# Exploring a minibinder's interface, swap by swap

The target is the restriction system protein Mrr-like N-terminal domain-containing protein from Alphaproteobacteria.

Target sequence: MVKGELRPNTQEDVEDVILTILHGRGTLTTAEINHSVRQRIRLVPADLERAAKRPNETKIDQIISNALQDRRRLCRDGLIERVDRGEFRITDKGRTYVSEQESMSKDASALHDELFPKEKGDD

Starting binder: SYKEIIAEAKRQLRDVKGKMREARAYAQANPLTSRKSMAARFLLKLLKKEKEQIQAVIKKYKKLLAAQ

Modelled complex:
């Protein structure tokens, strides 16, 4: 069974992907961010359902658009900034956050392997 | 079959819950601000996401099985 295949992507999942994209590419428009997120994230059928209030958008499109609003975590916490209408870049605080998350993710992965070594069929 | 999928998902759920207990114990065995405790709490966050995914699979296939 493929992990994560049936669970819809969350707001937090999308926000972290947006940060990674902007970290690597500088200033991007909303459309460029949407395109890049959809290319990087594993989309499940629930993500492609139509949004309740905007039937010409899928749910993942709505989540991406919402993540860029000024009141949402990325802008609210100063991780990204709007540099023009529909244009965003990562801030220095955002770059630090991404580096910390990547470092912690590596440490967590190493800990997982230390605590739960995989059994080999020849064991 | 739907029953086999549910049974496997339940085995995976038990495994993930066990891993969560071990990661929590590791976090608690180290100072809260230590790198080891921080890594274990991050691992717990990842394991919780995995647990939720497995629970969603079980829910989906129980519904499909009941509809047969």
């Amino acid at each position: 069974m493929v992990k994560g295949e049936l669970r819809p992507n969350t707001q937090e999942d999308v926000e972290d992907v947006i940060l990674t994209i902007l970290h690597g590419r500088g200033t991007l428009t909303t459309a460029e961010i949407n395109h890049s997120v959809r290319q990087r994230i594993r989309l499940v059928p629930a993500d492609l359902e139509r949004a309740a209030k905007r039937p010409n958008e899928t749910k993942i499109d709505q989540i991406i658009s919402n993540a860029l609003q000024d009141r949402r975590r990325l802008c609210r916490d100063g991780l990204i900034e709007r540099v023009d209408r529909g244009e965003f870049r990562i801030t220095d605080k955002g770059r630090t956050y991404v580096s910390e998350q990547e470092s912690m993710s590596k440490d967590a992965s190493a800990l997982h392997d230390e605590l739960f070594p995989k059994e080999k069929g020849d064991d | 079959s739907y029953k086999e999928i549910i049974a496997e998902a339940k085995r995976q759920l038990r495994d993930v819950k066990g891993k969560m207990r071990e990661a929590r114990a590791y976090a608690q065995a180290n100072p809260l601000t230590s790198r080891k405790s921080m890594a274990a709490r991050f691992l717990l966050k990842l394991l919780k996401k995995e647990k939720e995914q497995i629970q969603a699979v079980i829910k989906k296939y129980k519904k499909l099985l009941a509809a047969q």

All structures and binding effects described here are computed predictions, not measurements.

## Trial 1

Q: The binder's Lys19 hydrogen-bonds to target His112 and rests against Phe116, while its Ala40 grazes target Leu111. What does leucine in place of both Lys19 and Ala40 do?

A: The design scores far below the incumbent, here the starting binder. No reliable bound arrangement emerges, so contacts cannot explain why.

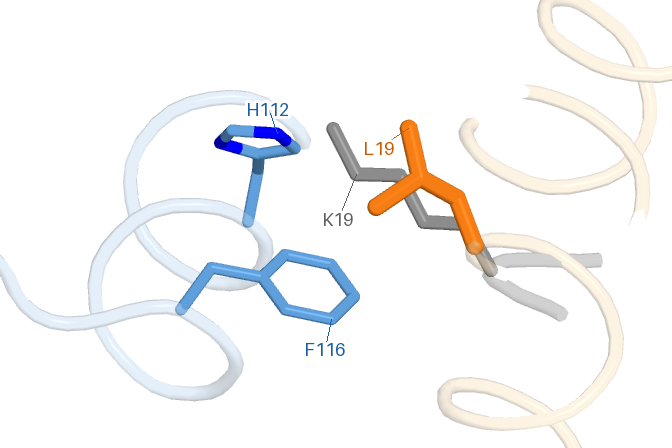
Leucine (orange) in place of binder Lys19 (gray), with target His112 and Phe116 (blue). Only one of the repeated predictions is pictured each time, with dashes for its possible hydrogen bonds; a bond that most other predictions lack is treated as absent in the text.

## Trial 2

Q: What about serine in place of binder Leu43, which lies against target Leu111 and His112?

A: The predicted effect is strongly negative, with no dependable pose. Small, polar serine probably cannot cover this largely hydrophobic patch.

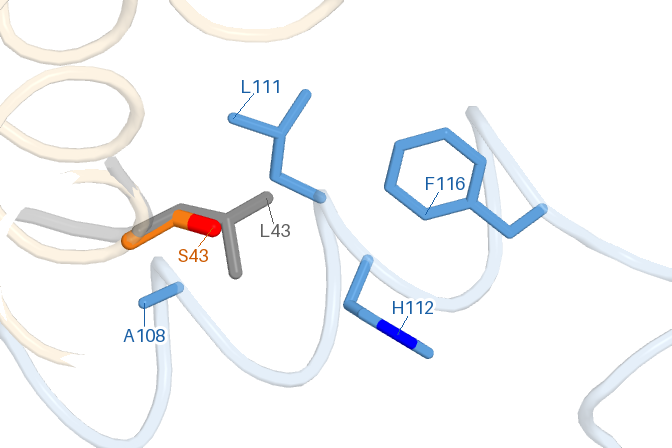
Serine in place of Leu43, with target Ala108, Leu111, His112 and Phe116.

## Trial 3

Q: Binder Phe42 covers target Met104, Ser105 and Ala108, and binder Gln53 touches target Arg7. How do isoleucine in place of Phe42 and aspartate in place of Gln53 fare?

A: The modelled interaction gets much weaker. Asp53 forms a salt bridge with Arg7, but Ile42 misses Ser105, and binder Lys19 and Arg35 also lose contacts. Losing the broad ring may be costly, though neither swap is isolated.

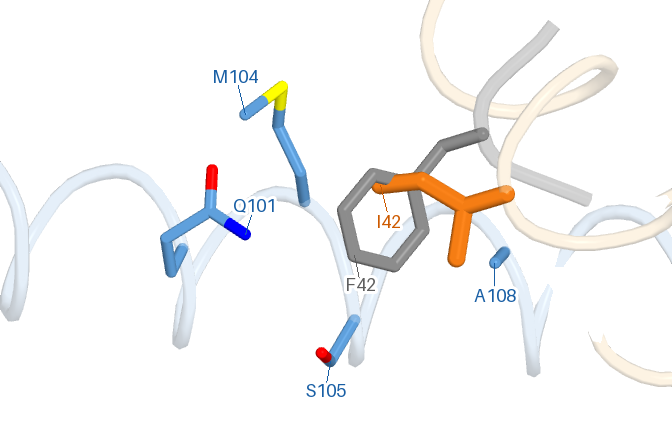
Isoleucine in place of Phe42, with target Gln101, Met104, Ser105 and Ala108.

## Trial 4

Q: Binder Gln12 brushes target Met1. Binder Arg35 salt-bridges to target Asp107, hydrogen-bonds to Ser103 and touches Met104. What follows from isoleucine in place of both Gln12 and Arg35?

A: The pair scores below the incumbent. Ile12 has no lasting contact, and Ile35 only skims Asp107. Losing arginine's polar bonds is a plausible cause.

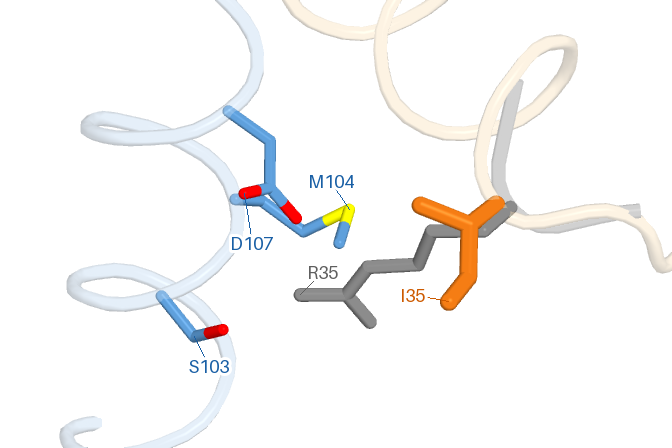
Isoleucine in place of Arg35, with target Ser103, Met104 and Asp107.

## Trial 5

Q: Binder Tyr26 meets target Leu111 and Leu115, and binder Ala39 meets target Asp107. What happens with phenylalanine in place of Tyr26 and histidine in place of Ala39?

A: The predicted effect is negative. Phe26 keeps the same partners, and His39 reaches target Met104 and hydrogen-bonds to Asp107. However, the binder shifts, and its Arg35 loses target Ser103 and Met104. Histidine may be too bulky here, though either swap could contribute.

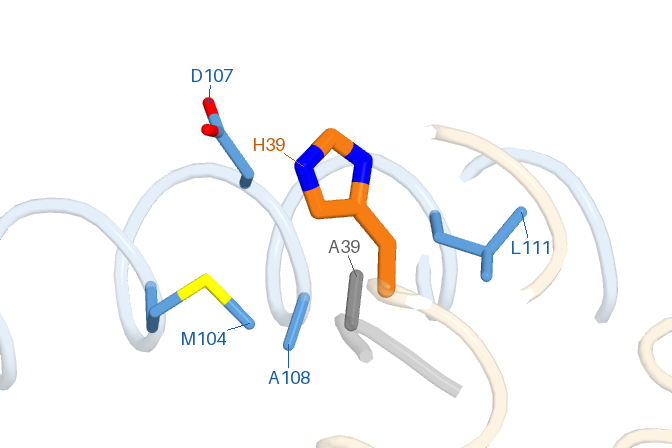
Histidine in place of Ala39, with target Met104, Asp107, Ala108 and Leu111.

## Trial 6

Q: How does glutamine fare in place of binder Phe42, whose ring spans target Met104, Ser105 and Ala108?

A: The modelled interaction weakens. Gln42 retains Met104 and Ala108 but, like isoleucine, loses Ser105. A flat ring seems to cover this helix face better.

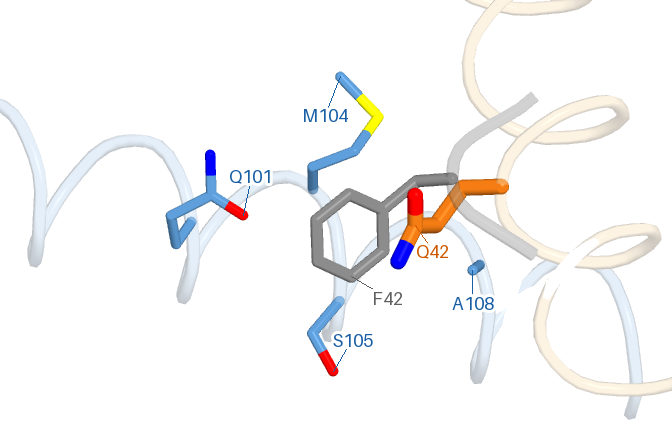
Glutamine in place of Phe42, with target Gln101, Met104, Ser105 and Ala108.

## Trial 7

Q: Binder Lys19 engages target His112 and Phe116, while binder Leu46 grazes target Ala108. What about alanine in place of Lys19 and asparagine in place of Leu46?

A: This design scores below the incumbent. Ala19 still touches Phe116 but cannot hydrogen-bond to His112, and Asn46 holds no stable contact. Either loss could matter.

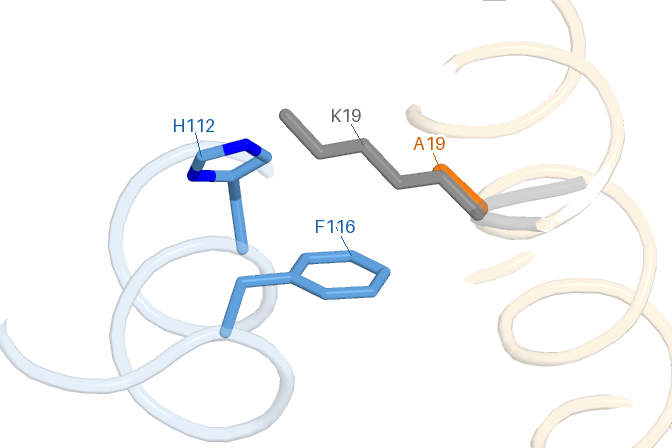
Alanine in place of Lys19, with target His112 and Phe116.

## Trial 8

Q: Binder Lys60 leans on target Leu6, and binder Lys19 meets target His112 and Phe116. What comes of isoleucine in place of each lysine?

A: The effect is predicted to be negative. The pose moves, Ile60 loses Leu6, and Ile19 touches both its partners without the hydrogen bond. The swaps' contributions cannot be separated.

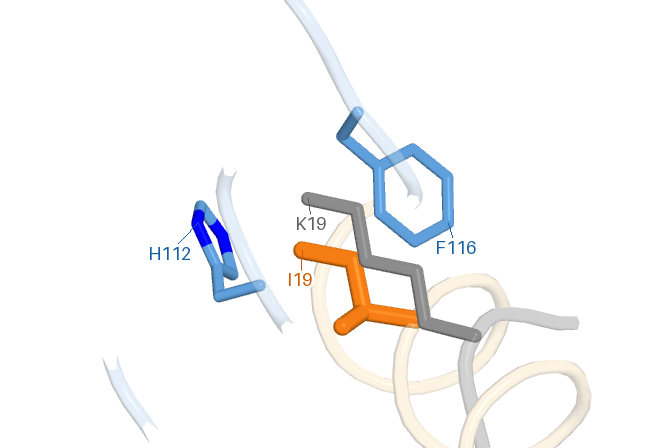
Isoleucine in place of Lys19, with target His112 and Phe116.

## Trial 9

Q: On its own, what does leucine do in place of binder Lys19, the hydrogen-bond partner of target His112?

A: The modelled interaction gets weaker. Leu19 lies against target His112 and Phe116, and binder Tyr26 loses target Leu115. No replacement so far can make lysine's hydrogen bond, suggesting that it matters. The steeper fall in trial 1 implies an added cost from Leu40.

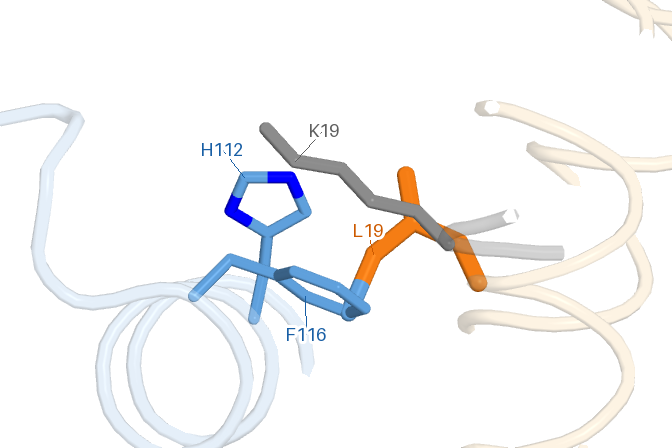
Leucine in place of Lys19, with target His112 and Phe116.

## Trial 10

Q: Binder Glu22 rests on target Phe116. What happens with glutamine in place of Glu22?

A: It scores about level with the incumbent, which stays. Gln22 still touches Phe116, so the charge seems dispensable. Elsewhere, binder Tyr61 reaches target Glu5, while binder Lys49 loses its salt bridge to target Asp13.

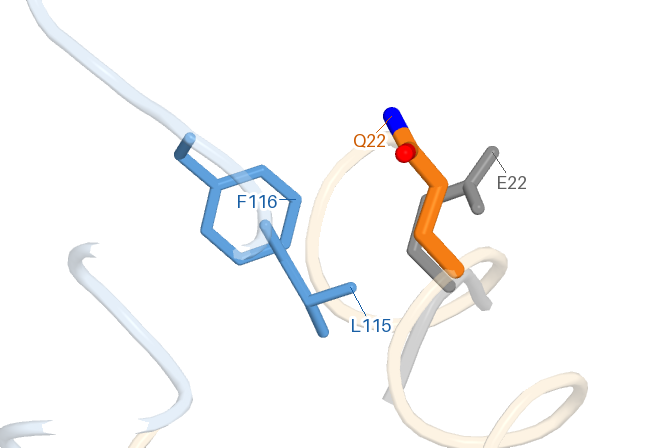
Glutamine in place of Glu22, with target Leu115 and Phe116.

## Trial 11

Q: What about asparagine in place of binder Gln53, which lies against target Arg7?

A: The predicted effect is positive, and this design becomes the incumbent. Asn53 touches target Leu6 and hydrogen-bonds to the backbone of Arg7. Loops often leave backbone groups available, and the shorter side chain probably positions its amide to meet them.

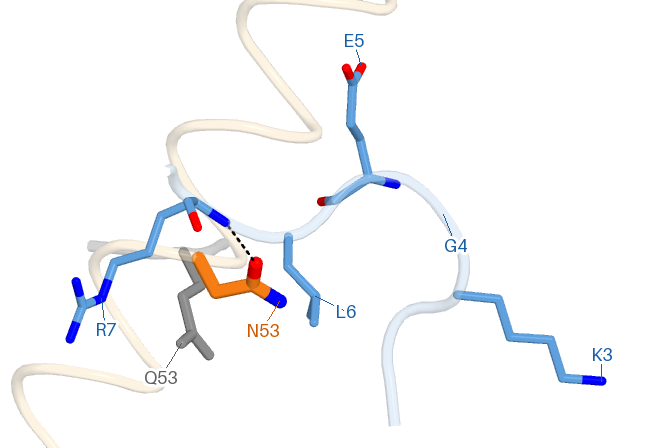
Asparagine in place of Gln53, with target Lys3, Gly4, Glu5, Leu6 and Arg7.

## Trial 12

Q: Binder Phe42 contacts target Met104, Ser105 and Ala108, and binder Leu43 contacts target Leu111 and His112. How do glutamine in place of Phe42 and phenylalanine in place of Leu43 fare?

A: They score far below the incumbent, and the binder cannot be placed reliably. Gln42 alone costs less in trial 6, on the earlier incumbent, hinting that Phe43 adds crowding.

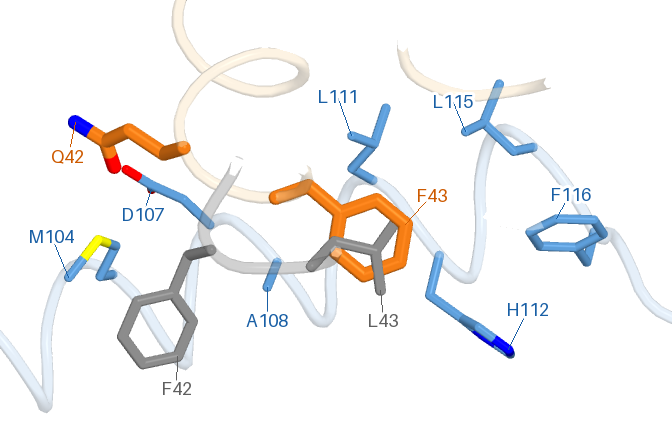
Glutamine in place of Phe42 and phenylalanine in place of Leu43, with target residues including Met104, Ala108, Leu111 and His112.

## Trial 13

Q: In the incumbent, Ala56 has no consistent target contact and Val57 touches target Val2. What do glutamate in place of Ala56 and isoleucine in place of Val57 bring?

A: The modelled interaction gets stronger, and both swaps join Asn53 in the incumbent. Glu56 lies against target Leu6 and Pro8, and Ile57 against target Val2 and Leu6. Binder Lys45 also gains a salt bridge to target Glu12. The larger side chains probably cover the loop's hydrophobic residues better, though neither earns sole credit.

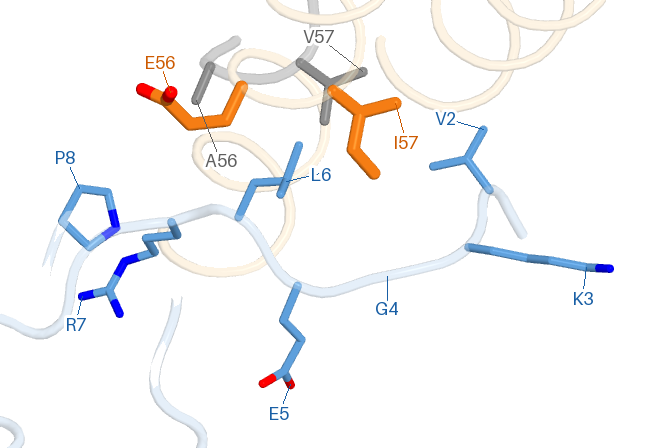
Glutamate in place of Ala56 and isoleucine in place of Val57, with target Val2 through Pro8.

## Trial 14

Q: Binder Ala25 makes no lasting target contact. What does lysine in place of Ala25 do?

A: The predicted effect is neutral, and the incumbent stays. Lys25 finds no partner either, which likely explains the result.

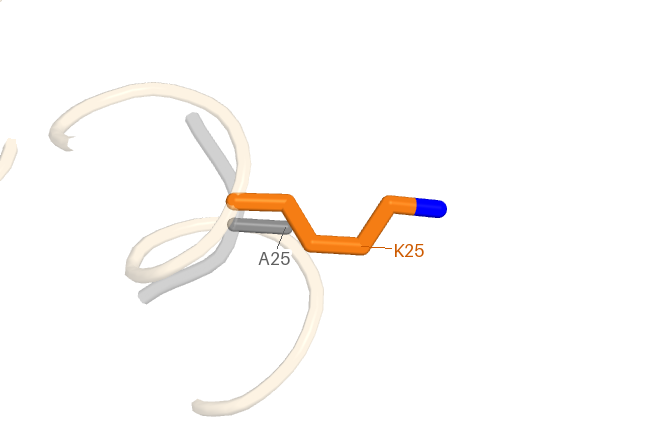
Lysine in place of Ala25, with no target residue near enough to draw.

## Trial 15

Q: Binder Arg35 now salt-bridges to target Glu100 and Asp107 and contacts Ser103 and Met104, while binder Ile54 has no regular target partner. What about proline in place of Arg35 and valine in place of Ile54?

A: The modelled interaction becomes far weaker. Neither new residue engages the target, and binder Met38 loses Met104. Proline removes arginine's bonds and may distort the helix, making it the likelier cause.

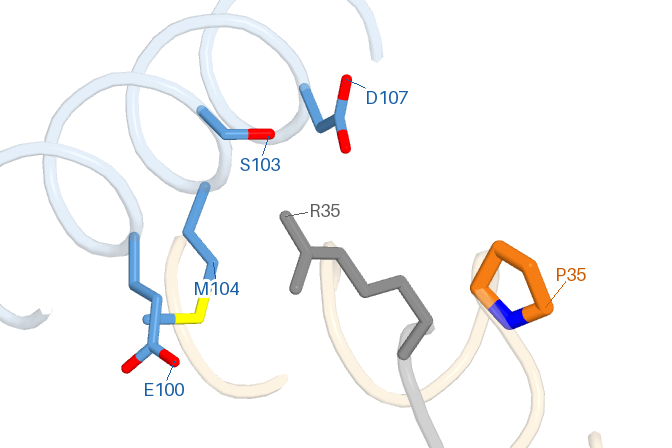
Proline in place of Arg35, with target Glu100, Ser103, Met104 and Asp107.

## Trial 16

Q: How does valine fare in place of binder Leu44, which lacks a stable target contact?

A: The modelled interaction is essentially unchanged, and the swap is not kept. Val44 also stays off the target, probably leaving the interface undisturbed.

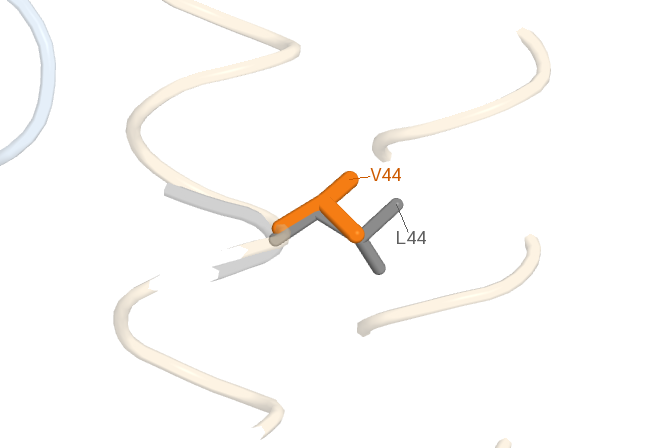
Valine in place of Leu44, with no target residue close enough to show.

## Trial 17

Q: Binder Ala39 sits against target Asp107. What happens with glycine in place of Ala39?

A: The design scores far below the incumbent. Gly39 only skims target Asp107, Ala108 and Leu111. Binder Arg35 loses target Glu100 and Met104, and binder Asn53 loses its hydrogen bond to the backbone of target Gly4. Alanine may both steady the helix and fill a space too tight for histidine.

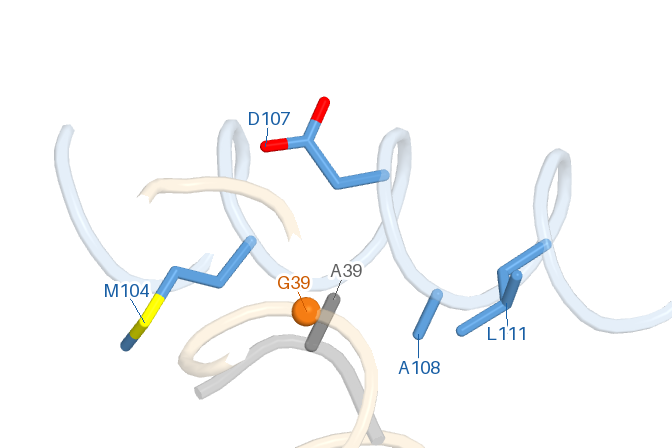
Glycine in place of Ala39, with target Met104, Asp107, Ala108 and Leu111.

## What the predictions favor

The best design, from trial 13, scores far above the start. It carries asparagine in place of Gln53, glutamate in place of Ala56 and isoleucine in place of Val57.

Final binder: SYKEIIAEAKRQLRDVKGKMREARAYAQANPLTSRKSMAARFLLKLLKKEKENIQEIIKKYKKLLAAQ

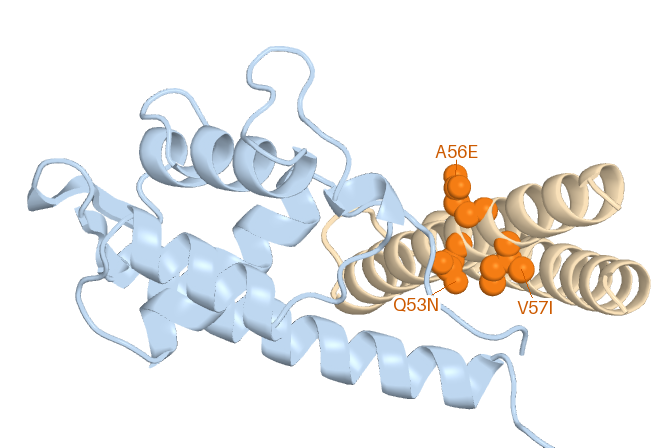
The final complex, with the target pale blue, the binder pale orange and the side chains that differ from the start as orange spheres.

Along the target's helical stretch around Glu100 to Leu115, the predictions favor a hydrophobic center flanked by polar bonds. The binder's aromatic Phe42, aliphatic Leu43 and small Ala39 form that center. At one end, its Arg35 pairs with target Glu100 and Asp107; at the other, its Lys19 hydrogen-bonds to target His112.

Along the target's N-terminal loop, they favor a short amide at binder position 53 to bond with the backbone, plus Glu56 and Ile57 together to cover target Val2, Leu6 and Pro8. Binder positions 22, 25 and 44 tolerate the swaps tried, without predicted gain.

The predictions argue against nonpolar replacements at binder positions 19 and 35, removing the ring at 42, serine or probably a bulky ring at 43, and glycine or probably a large side chain at 39.